Engineer: The target is a transcriptional regulator from Phyllobacteriaceae, possibly just one domain of it: MTRVLAALSIALSTLYAPTVFSAELVFVEIKGCVYCIRFDRQMAPAYATSEIGKRVPLRRVDLMRRWPDDLKHVERPPYTPVFILVEDGREIGRFLGYRSPRQFNRDLRLMLQKAPLKLAEHLRSSGGGR

The starting nanobody, numbered sequentially along its chain, is: QVQLQESGGGLVQAGGSLRLSCAASGSNFRVLFMGWYRQAPGKEREQVAGIRSSGSTNYADSVKGRFTISRDNDTVYLQMNSLKPEDTAVYYCAAAVRERWSPFLVRAYWGQGTQVTVSS

The two are predicted to dock like this:
């Protein structure tokens, strides 16, 4: 009984697992934006299943809705798409626009290289980061 | 800069119709998407309908079959038929406009809103 419930919890946890050290990639989007749609088609699925994406989950924020209270210390961009690396409600870095998977992965890599040592170590020790 | 001006709101009885209009104006701008959003008192703003420059449209489930979005140049229209008291809200026009300094960014612009009230 308990082990069956634990198995269901583990399956749900692999989607939204909390960690002791948490960071998110905030994807600021507008519904109907062609570049946001292109990201969704070309890159979002690959990111979600990548080692980086499992450790730094994609969080979608609709620019046309109220800016989340837990992001009150992160500057709301006036445009989209924008990708913002956030740890505990604080911005680590951001990059602007989506053109291709190649550009996204390059910009993501450059942003992660500038990340604080603590976050960089978290990504390496978990078998992710580079 | 782009300015959005809504019109066509008002008071109507349930089962009635209204047509909202939103004109985008400004110098040298390119609209990639226009849409209608609504906010009822005490509720979050929600998308009602949208239209891309390709002509592709989308609708909220709550308005499918009753509302029709259309576009003529930089003016967007929302034909609202079979109105219900639940459609009562402030309706906002929004546009996603290509950013001048980057062809891969869009900026959001909002109108000031127009009240739609549907009485039973």
């Amino acid at each position: 009984m308990t082990r069956v419930l634990a198995a269901l919890s583990i399956a749900l946890s692999t989607l939204y697992a909390p960690t002791v050290f948490s960071a998110e990639l905030v994807f600021v989007e507008i519904k109907g934006c062609v570049y946001c749609i292109r990201f969704d088609r070309q890159m979002a699925p690959a990111y979600a299943t990548s080692e980086i994406g499992k450790r730094v989950p994609l969080r979608r924020v609709d620019l046309m809705r109220r800016w989340p209270d837990d992001l009150k210390h992160v500057e709301r961009p006036p445009y989209t798409p924008v990708f913002i690396l956030v740890e505990d409600g604080r911005e680590i870095g951001r990059f602007l626009g989506y053109r291709s998977p190649r550009q996204f992965n390059r910009d993501l890599r450059l942003m992660l290289q500038k990340a604080p040592l603590k976050l960089a170590e978290h990504l390496r020790s978990s078998g992710g980061g580079r | 800069q782009v300015q959005l001006q809504e019109s066509g709101g008002g008071l109507v009885q349930a089962g009635g119709s209204l047509r909202l209009s939103c004109a985008a104006s400004g110098s040298n701008f390119r609209v990639l998407f226009m849409g209608w959003y609504r906010q009822a008192p005490g509720k979050e703003r929600e998308q009602v309908a949208g239209i891309r420059s390709s002509g592709s449209t989308n609708y909220a489930d709550s308005v499918k079959g009753r509302f029709t979005i259309s576009r003529d140049n930089d003016t967007v229209y929302l034909q609202m038929n079979s109105l219900k008291p639940e459609d009562t809200a402030v309706y906002y026009c929004a546009a996603a406009v290509r950013e001048r300094w980057s062809p891969f960014l869009v900026r959001a612009y909002w109108g000031q809103g127009t009240q739609v009230t549907v009485s039973s």

Analyst: All structures and effects on binding here are computed, and none has been measured.

Engineer: What happens with p.Asn28Arg in CDR1, plus p.Leu105Trp and p.Val106Phe in CDR3?

Analyst: Predicted affinity is about level, so the starting design remains the incumbent. Neither residue at 28 holds a steady contact. Trp105 trades the target's Pro81 for Gly97, and Phe106 adds its Val34 while keeping a backbone hydrogen bond to its Thr80. The binder's Arg98 and Phe104 lose their contacts with target Tyr35, so gains and losses may cancel.

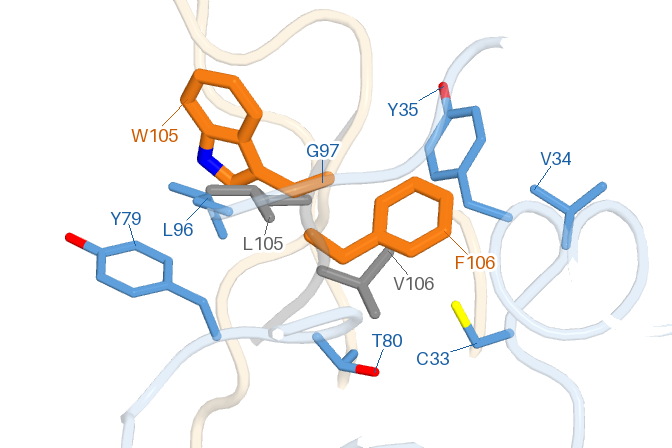
The p.Val106Phe and p.Leu105Trp swaps near Tyr35, Tyr79 and Thr80, with old side chains gray, new ones orange and target residues blue. In every panel, a dashed line is a polar contact in that particular model; the discussion ignores those that don't recur across predictions.

Engineer: What about p.Phe33Ala in CDR1 with p.Phe104Asp in CDR3?

Analyst: That variant is a poorer predicted binder, with no reliable pose. In the incumbent, Phe33 rests on target Gly32, and Phe104 lies against target Tyr35 and Arg99. Removing both rings probably costs too much packing, even though aspartate could in principle pair with arginine.

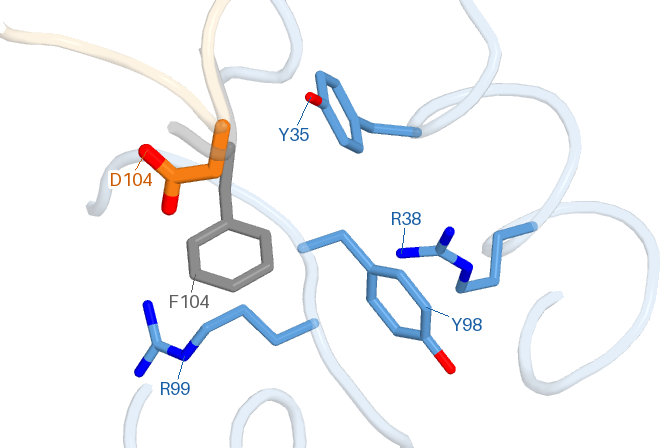
The p.Phe104Asp swap with target Tyr35, Arg38 and Arg99.

Engineer: And p.Phe104Ser with p.Val106Asn?

Analyst: Predicted affinity falls, and again the binder cannot be placed with confidence. Val106 had nestled against the target's Cys33, Tyr35 and Thr80. Small polar side chains at both positions seem a poor match for this largely nonpolar patch.

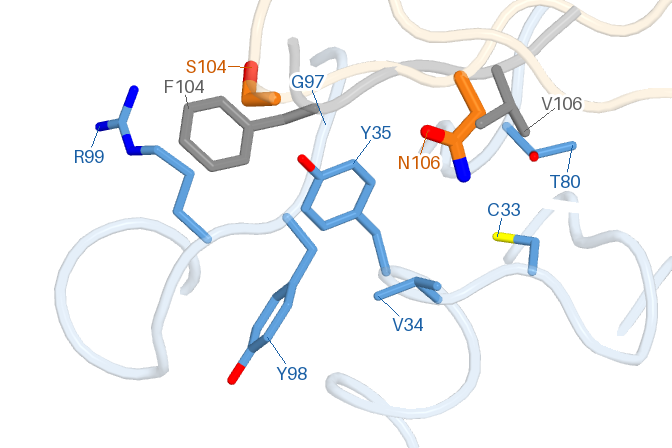
The p.Phe104Ser and p.Val106Asn swaps with target Cys33, Tyr35 and Arg99.

Engineer: How does p.Arg52Tyr in CDR2 fare with p.Leu105Trp?

Analyst: It is a far better predicted binder and becomes the incumbent. The pose shifts: where Arg52 touched target Gly32 and Ile37, Tyr52 lies against Ile30 and Lys31 and hydrogen-bonds to Asp62. Trp105 covers target Tyr79 and Leu96. The binder's Phe33 and Tyr37 make new contacts with target Met64, while its Glu44 gives up a salt bridge to target Arg65. Tyrosine may suit this lysine's neighbourhood better than another positive charge, but neither swap is tested alone.

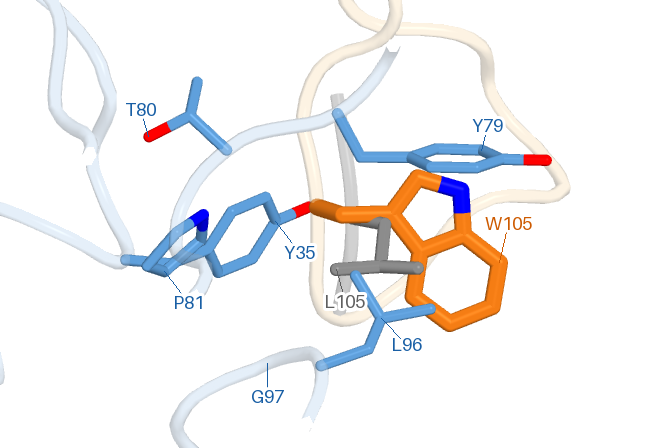
The p.Leu105Trp swap with target Tyr79, Pro81 and Leu96.

Engineer: What do p.Pro103Gly and p.Val106Phe do in CDR3?

Analyst: Predicted affinity rises, and both carry forward. Pro103's backbone had hydrogen-bonded to target Tyr35, which Gly103 only grazes, but Phe106 and the binder's Arg98 now lean on that ring. The binder's Phe104 also gains target Tyr98. Glycine's flexibility might help the loop settle around the larger residue.

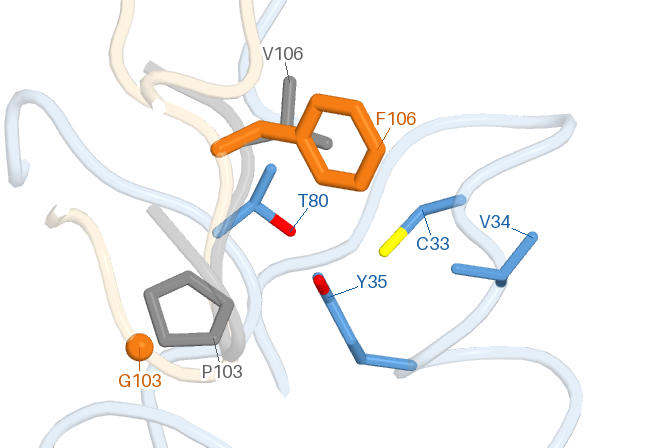
The p.Val106Phe and p.Pro103Gly swaps with target Cys33, Tyr35 and Thr80.

Engineer: Suppose we combine p.Leu32Asn in CDR1 with p.Ala96Leu and p.Arg107His in CDR3?

Analyst: The result is a poorer predicted binder. Leu32 covered target Ile30, Gly32 and Cys33, whereas Asn32 merely brushes Val34. The binder's Leu96 reaches target Ile30, Cys33 and Thr80, and His107 adds target Pro78. However, the binder's Phe33 and Tyr37 each lose a contact with target Met64, which may contribute to the drop.

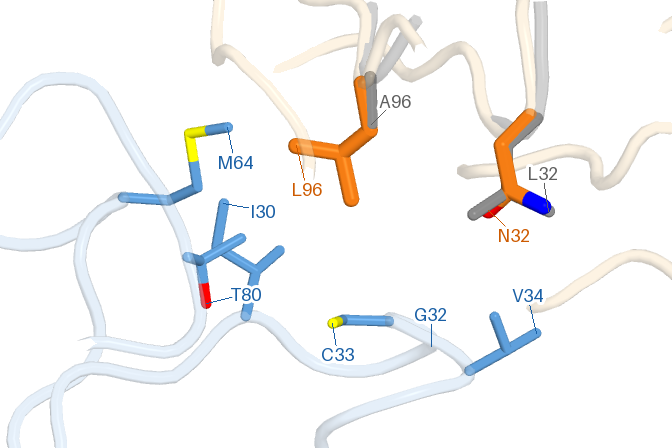
The p.Leu32Asn and p.Ala96Leu swaps near target Ile30, Cys33 and Met64, with the old binder laid onto the new pose.

Engineer: How about p.Asn58Ser in CDR2 and p.Phe106Leu?

Analyst: Predicted affinity falls. Ser58 lacks Asn58's faint contact with target Arg65. Leu106 keeps the phenylalanine's partners, but the binder's Leu32, Arg98 and Ala108 lose target Ile30, Tyr35 and Met64, respectively. The cost may lie in that surrounding packing.

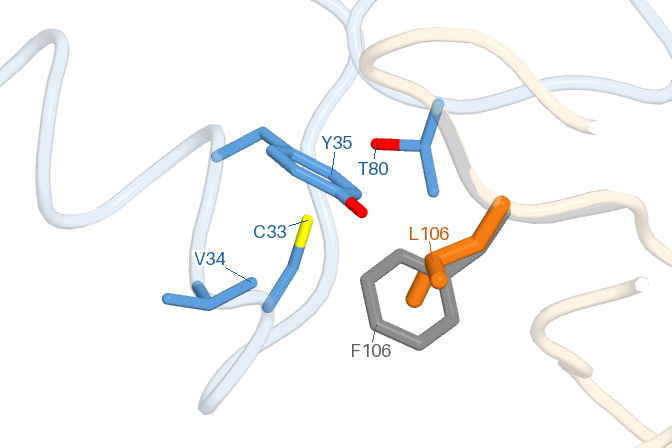
The p.Phe106Leu swap with target Cys33, Tyr35 and Thr80.

Engineer: What comes of p.Ser56Lys in CDR2 with p.Ala94Val at the base of CDR3?

Analyst: This variant is a much poorer predicted binder. Ser56's hydrogen bond to target Lys31 disappears, and Lys56 finds no steady partner, perhaps because like charges repel. Val94 presses on target Met64, which alanine hardly reached, while the binder's Ala108 loses it, so crowding is another possibility.

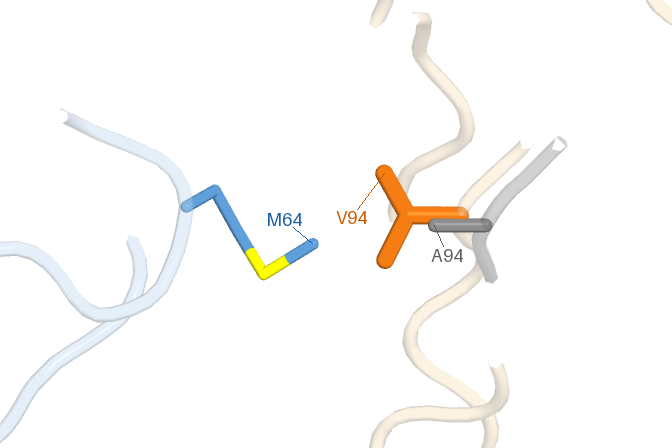
The p.Ala94Val swap beside target Met64.

Engineer: And p.Leu32Tyr, p.Tyr52Phe and p.Arg98Gln, one in each CDR?

Analyst: Predicted affinity falls sharply. Tyr32 only skims the target loop that leucine covered, Phe52 moves from target Lys31 to Gly32, and Gln98 scarcely reaches target Tyr35. Three contacts weaken or move together, so the blame cannot be assigned to one.

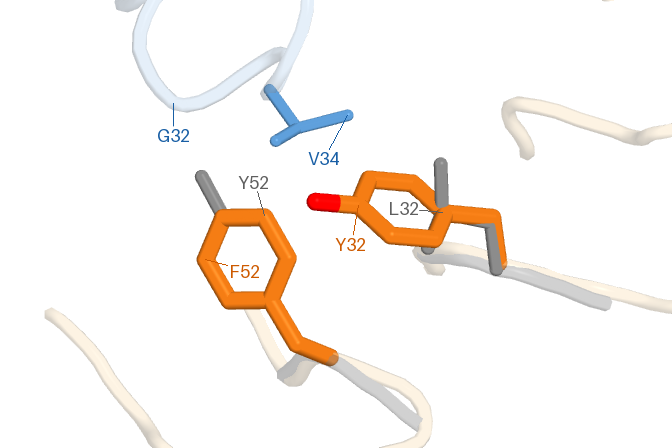
The p.Leu32Tyr and p.Tyr52Phe swaps near target Gly32 and Val34, with the old binder laid onto the new pose.

Engineer: What about p.Ala96Ile, p.Arg98Trp and p.Phe106Leu, all in CDR3?

Analyst: They give a better predicted binder, which takes over as the incumbent. Ile96 sits against target Ile30 and Met64, which alanine barely reached. Trp98 makes little contact with target Tyr35, while Leu106 retains Cys33, Tyr35 and the Thr80 backbone bond. Since Leu106 also appeared in a losing variant, filling the nonpolar space at 96 is a plausible source of the gain, though unproven.

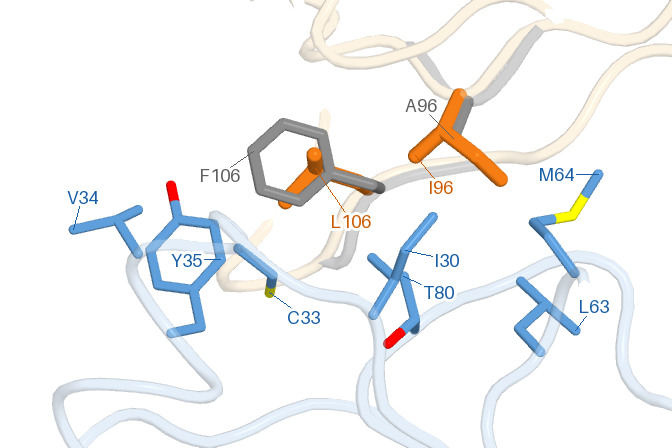
The p.Phe106Leu and p.Ala96Ile swaps with target Ile30, Cys33, Tyr35 and Met64.

Engineer: How do p.Leu106Ile and p.Ala108Thr compare?

Analyst: Predicted affinity falls steeply. Ile106 keeps the same partners, and Thr108 adds target Leu63 and another hydrogen bond to target Pro78. The binder's Leu32, though, comes away from target Gly32 and Cys33. Branching next to the backbone may strain this loop, but the contacts do little to explain so large a drop.

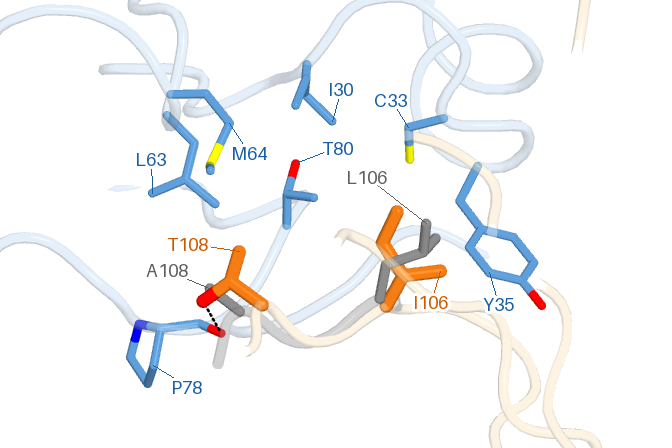
The p.Leu106Ile and p.Ala108Thr swaps with target Cys33, Leu63 and Pro78.

Engineer: What happens with p.Tyr52Thr, p.Ile96Leu and p.Gly103Asn?

Analyst: That is a far poorer predicted binder. Thr52 gives up the tyrosine's contacts with target Ile30 and Lys31, and Asn103 finds no stable partner. The binder's Leu96 trades target Met64 for Cys33 and Thr80, while its Leu32 and Phe33 lose packing against target residues 30 to 33. The fit along that loop appears disrupted.

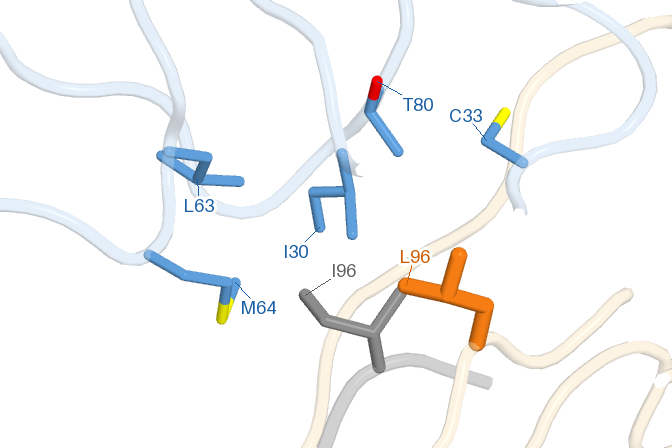
The p.Ile96Leu swap with target Ile30, Cys33 and Met64.

Engineer: And p.Phe33Tyr with p.Ser56Ile?

Analyst: Predicted affinity is essentially unchanged, and the incumbent stays. Tyr33 meets target Ile30 and Met64 just as phenylalanine does. Ile56 loses the hydrogen bond to target Lys31, which suggests that bond is dispensable and is unlikely to explain the earlier drop with Lys56 by itself.

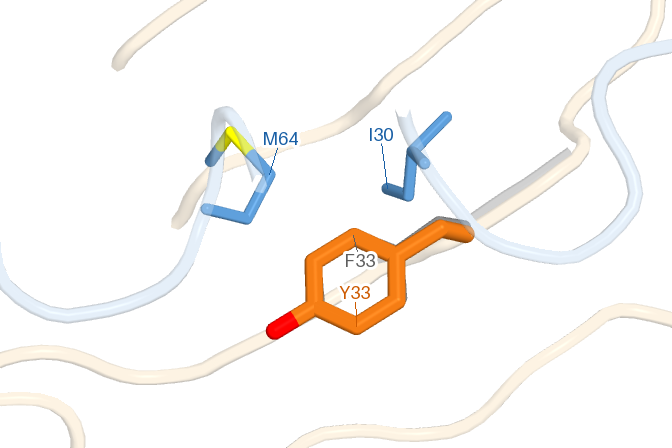
The p.Phe33Tyr swap with target Ile30 and Met64.

Engineer: What do p.Tyr52Phe and p.Ile96Arg do?

Analyst: Predicted affinity falls a long way, and no trustworthy pose emerges. Arginine brings a long, charged side chain to where isoleucine met the target's nonpolar Ile30 and Met64, and burying that charge is probably costly. The missing hydroxyl at 52 may matter too.

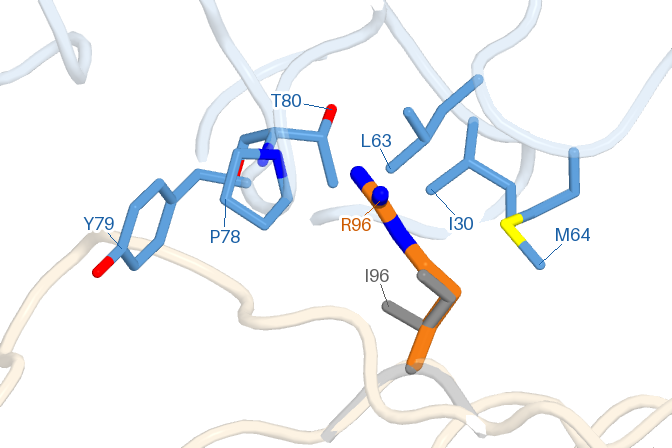
The p.Ile96Arg swap near target Ile30, Leu63 and Met64, with the variant laid onto the earlier design's pose.

Engineer: How about p.Ile96Leu with p.Leu106Val?

Analyst: The pair makes a much poorer predicted binder. The binder's Leu96 again leaves target Met64 for Cys33. Val106 keeps the backbone bond to target Thr80 but no longer reaches Cys33 or Tyr35. Every variant with leucine at 96 has lost ground, hinting that shape matters there as well as hydrophobicity.

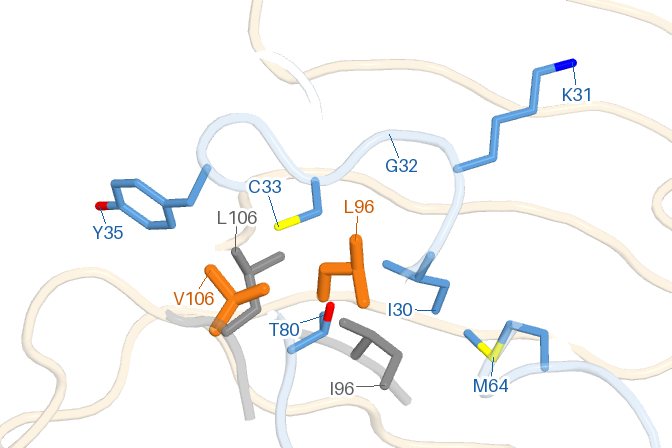
The p.Leu106Val and p.Ile96Leu swaps with target Ile30, Cys33, Tyr35 and Met64.

Engineer: And p.Phe104Ile with p.Leu106Gln?

Analyst: Predicted affinity falls heavily. Ile104 keeps target Tyr98 and Arg99 but loses Tyr35, and Gln106 sets a polar amide against target Cys33 and Tyr35. The binder's Leu32 also loses its packing. Both backbone bonds at the swapped positions survive, so they seem insufficient without suitable side chains.

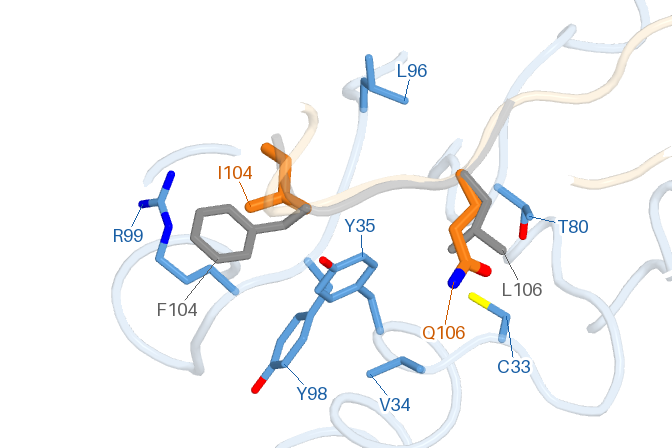
The p.Phe104Ile and p.Leu106Gln swaps with target Cys33, Tyr35, Tyr98 and Arg99.

Engineer: Which design is best overall?

Analyst: The incumbent carrying p.Arg52Tyr, p.Ala96Ile, p.Arg98Trp, p.Pro103Gly, p.Leu105Trp and p.Val106Leu is a far better predicted binder than the start, with a confidently modelled interface. Its sequence is: QVQLQESGGGLVQAGGSLRLSCAASGSNFRVLFMGWYRQAPGKEREQVAGIYSSGSTNYADSVKGRFTISRDNDTVYLQMNSLKPEDTAVYYCAAIVWERWSGFWLRAYWGQGTQVTVSS

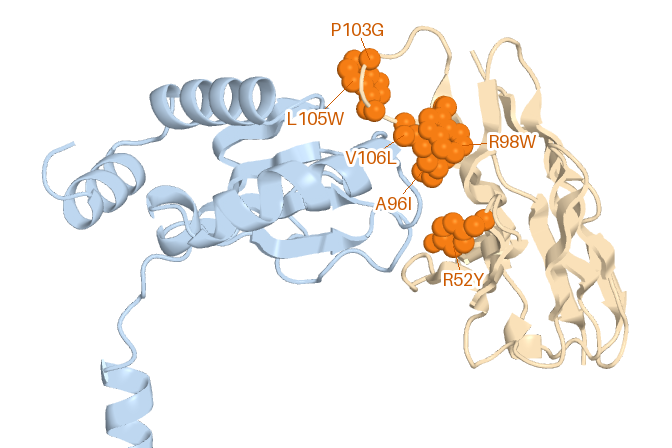
The whole final complex, with the target pale blue, the binder pale orange and side chains that differ from the start as orange spheres.

Engineer: So what does this target want from a binder?

Analyst: The predictions favor closely fitted nonpolar packing, although swaps always came in groups, so individual preferences are inferences. The target's Ile30 and Met64 are covered by the binder's Ile96 and a phenylalanine or tyrosine at 33, with framework Tyr37 and Trp110 also on Met64. Binder Leu32 covers target Gly32 and Cys33, and Tyr52 lies against target Ile30 and Lys31.

In CDR3, the predictions favor phenylalanine at 104 against target Tyr35, Tyr98 and Arg99, tryptophan at 105 over target Tyr79 and Leu96, and leucine or phenylalanine at 106 against target Cys33 and Tyr35. Backbone bonds join binder positions 104, 106 and 108 to target Tyr98, Thr80 and Pro78.

They argue against polar side chains at 104 or 106, leucine or arginine at 96, lysine at 56, and replacing Leu32 or Tyr52. Enlarging Ala94 or Ala108 also looks risky, since each added contacts in a variant whose predicted affinity fell sharply.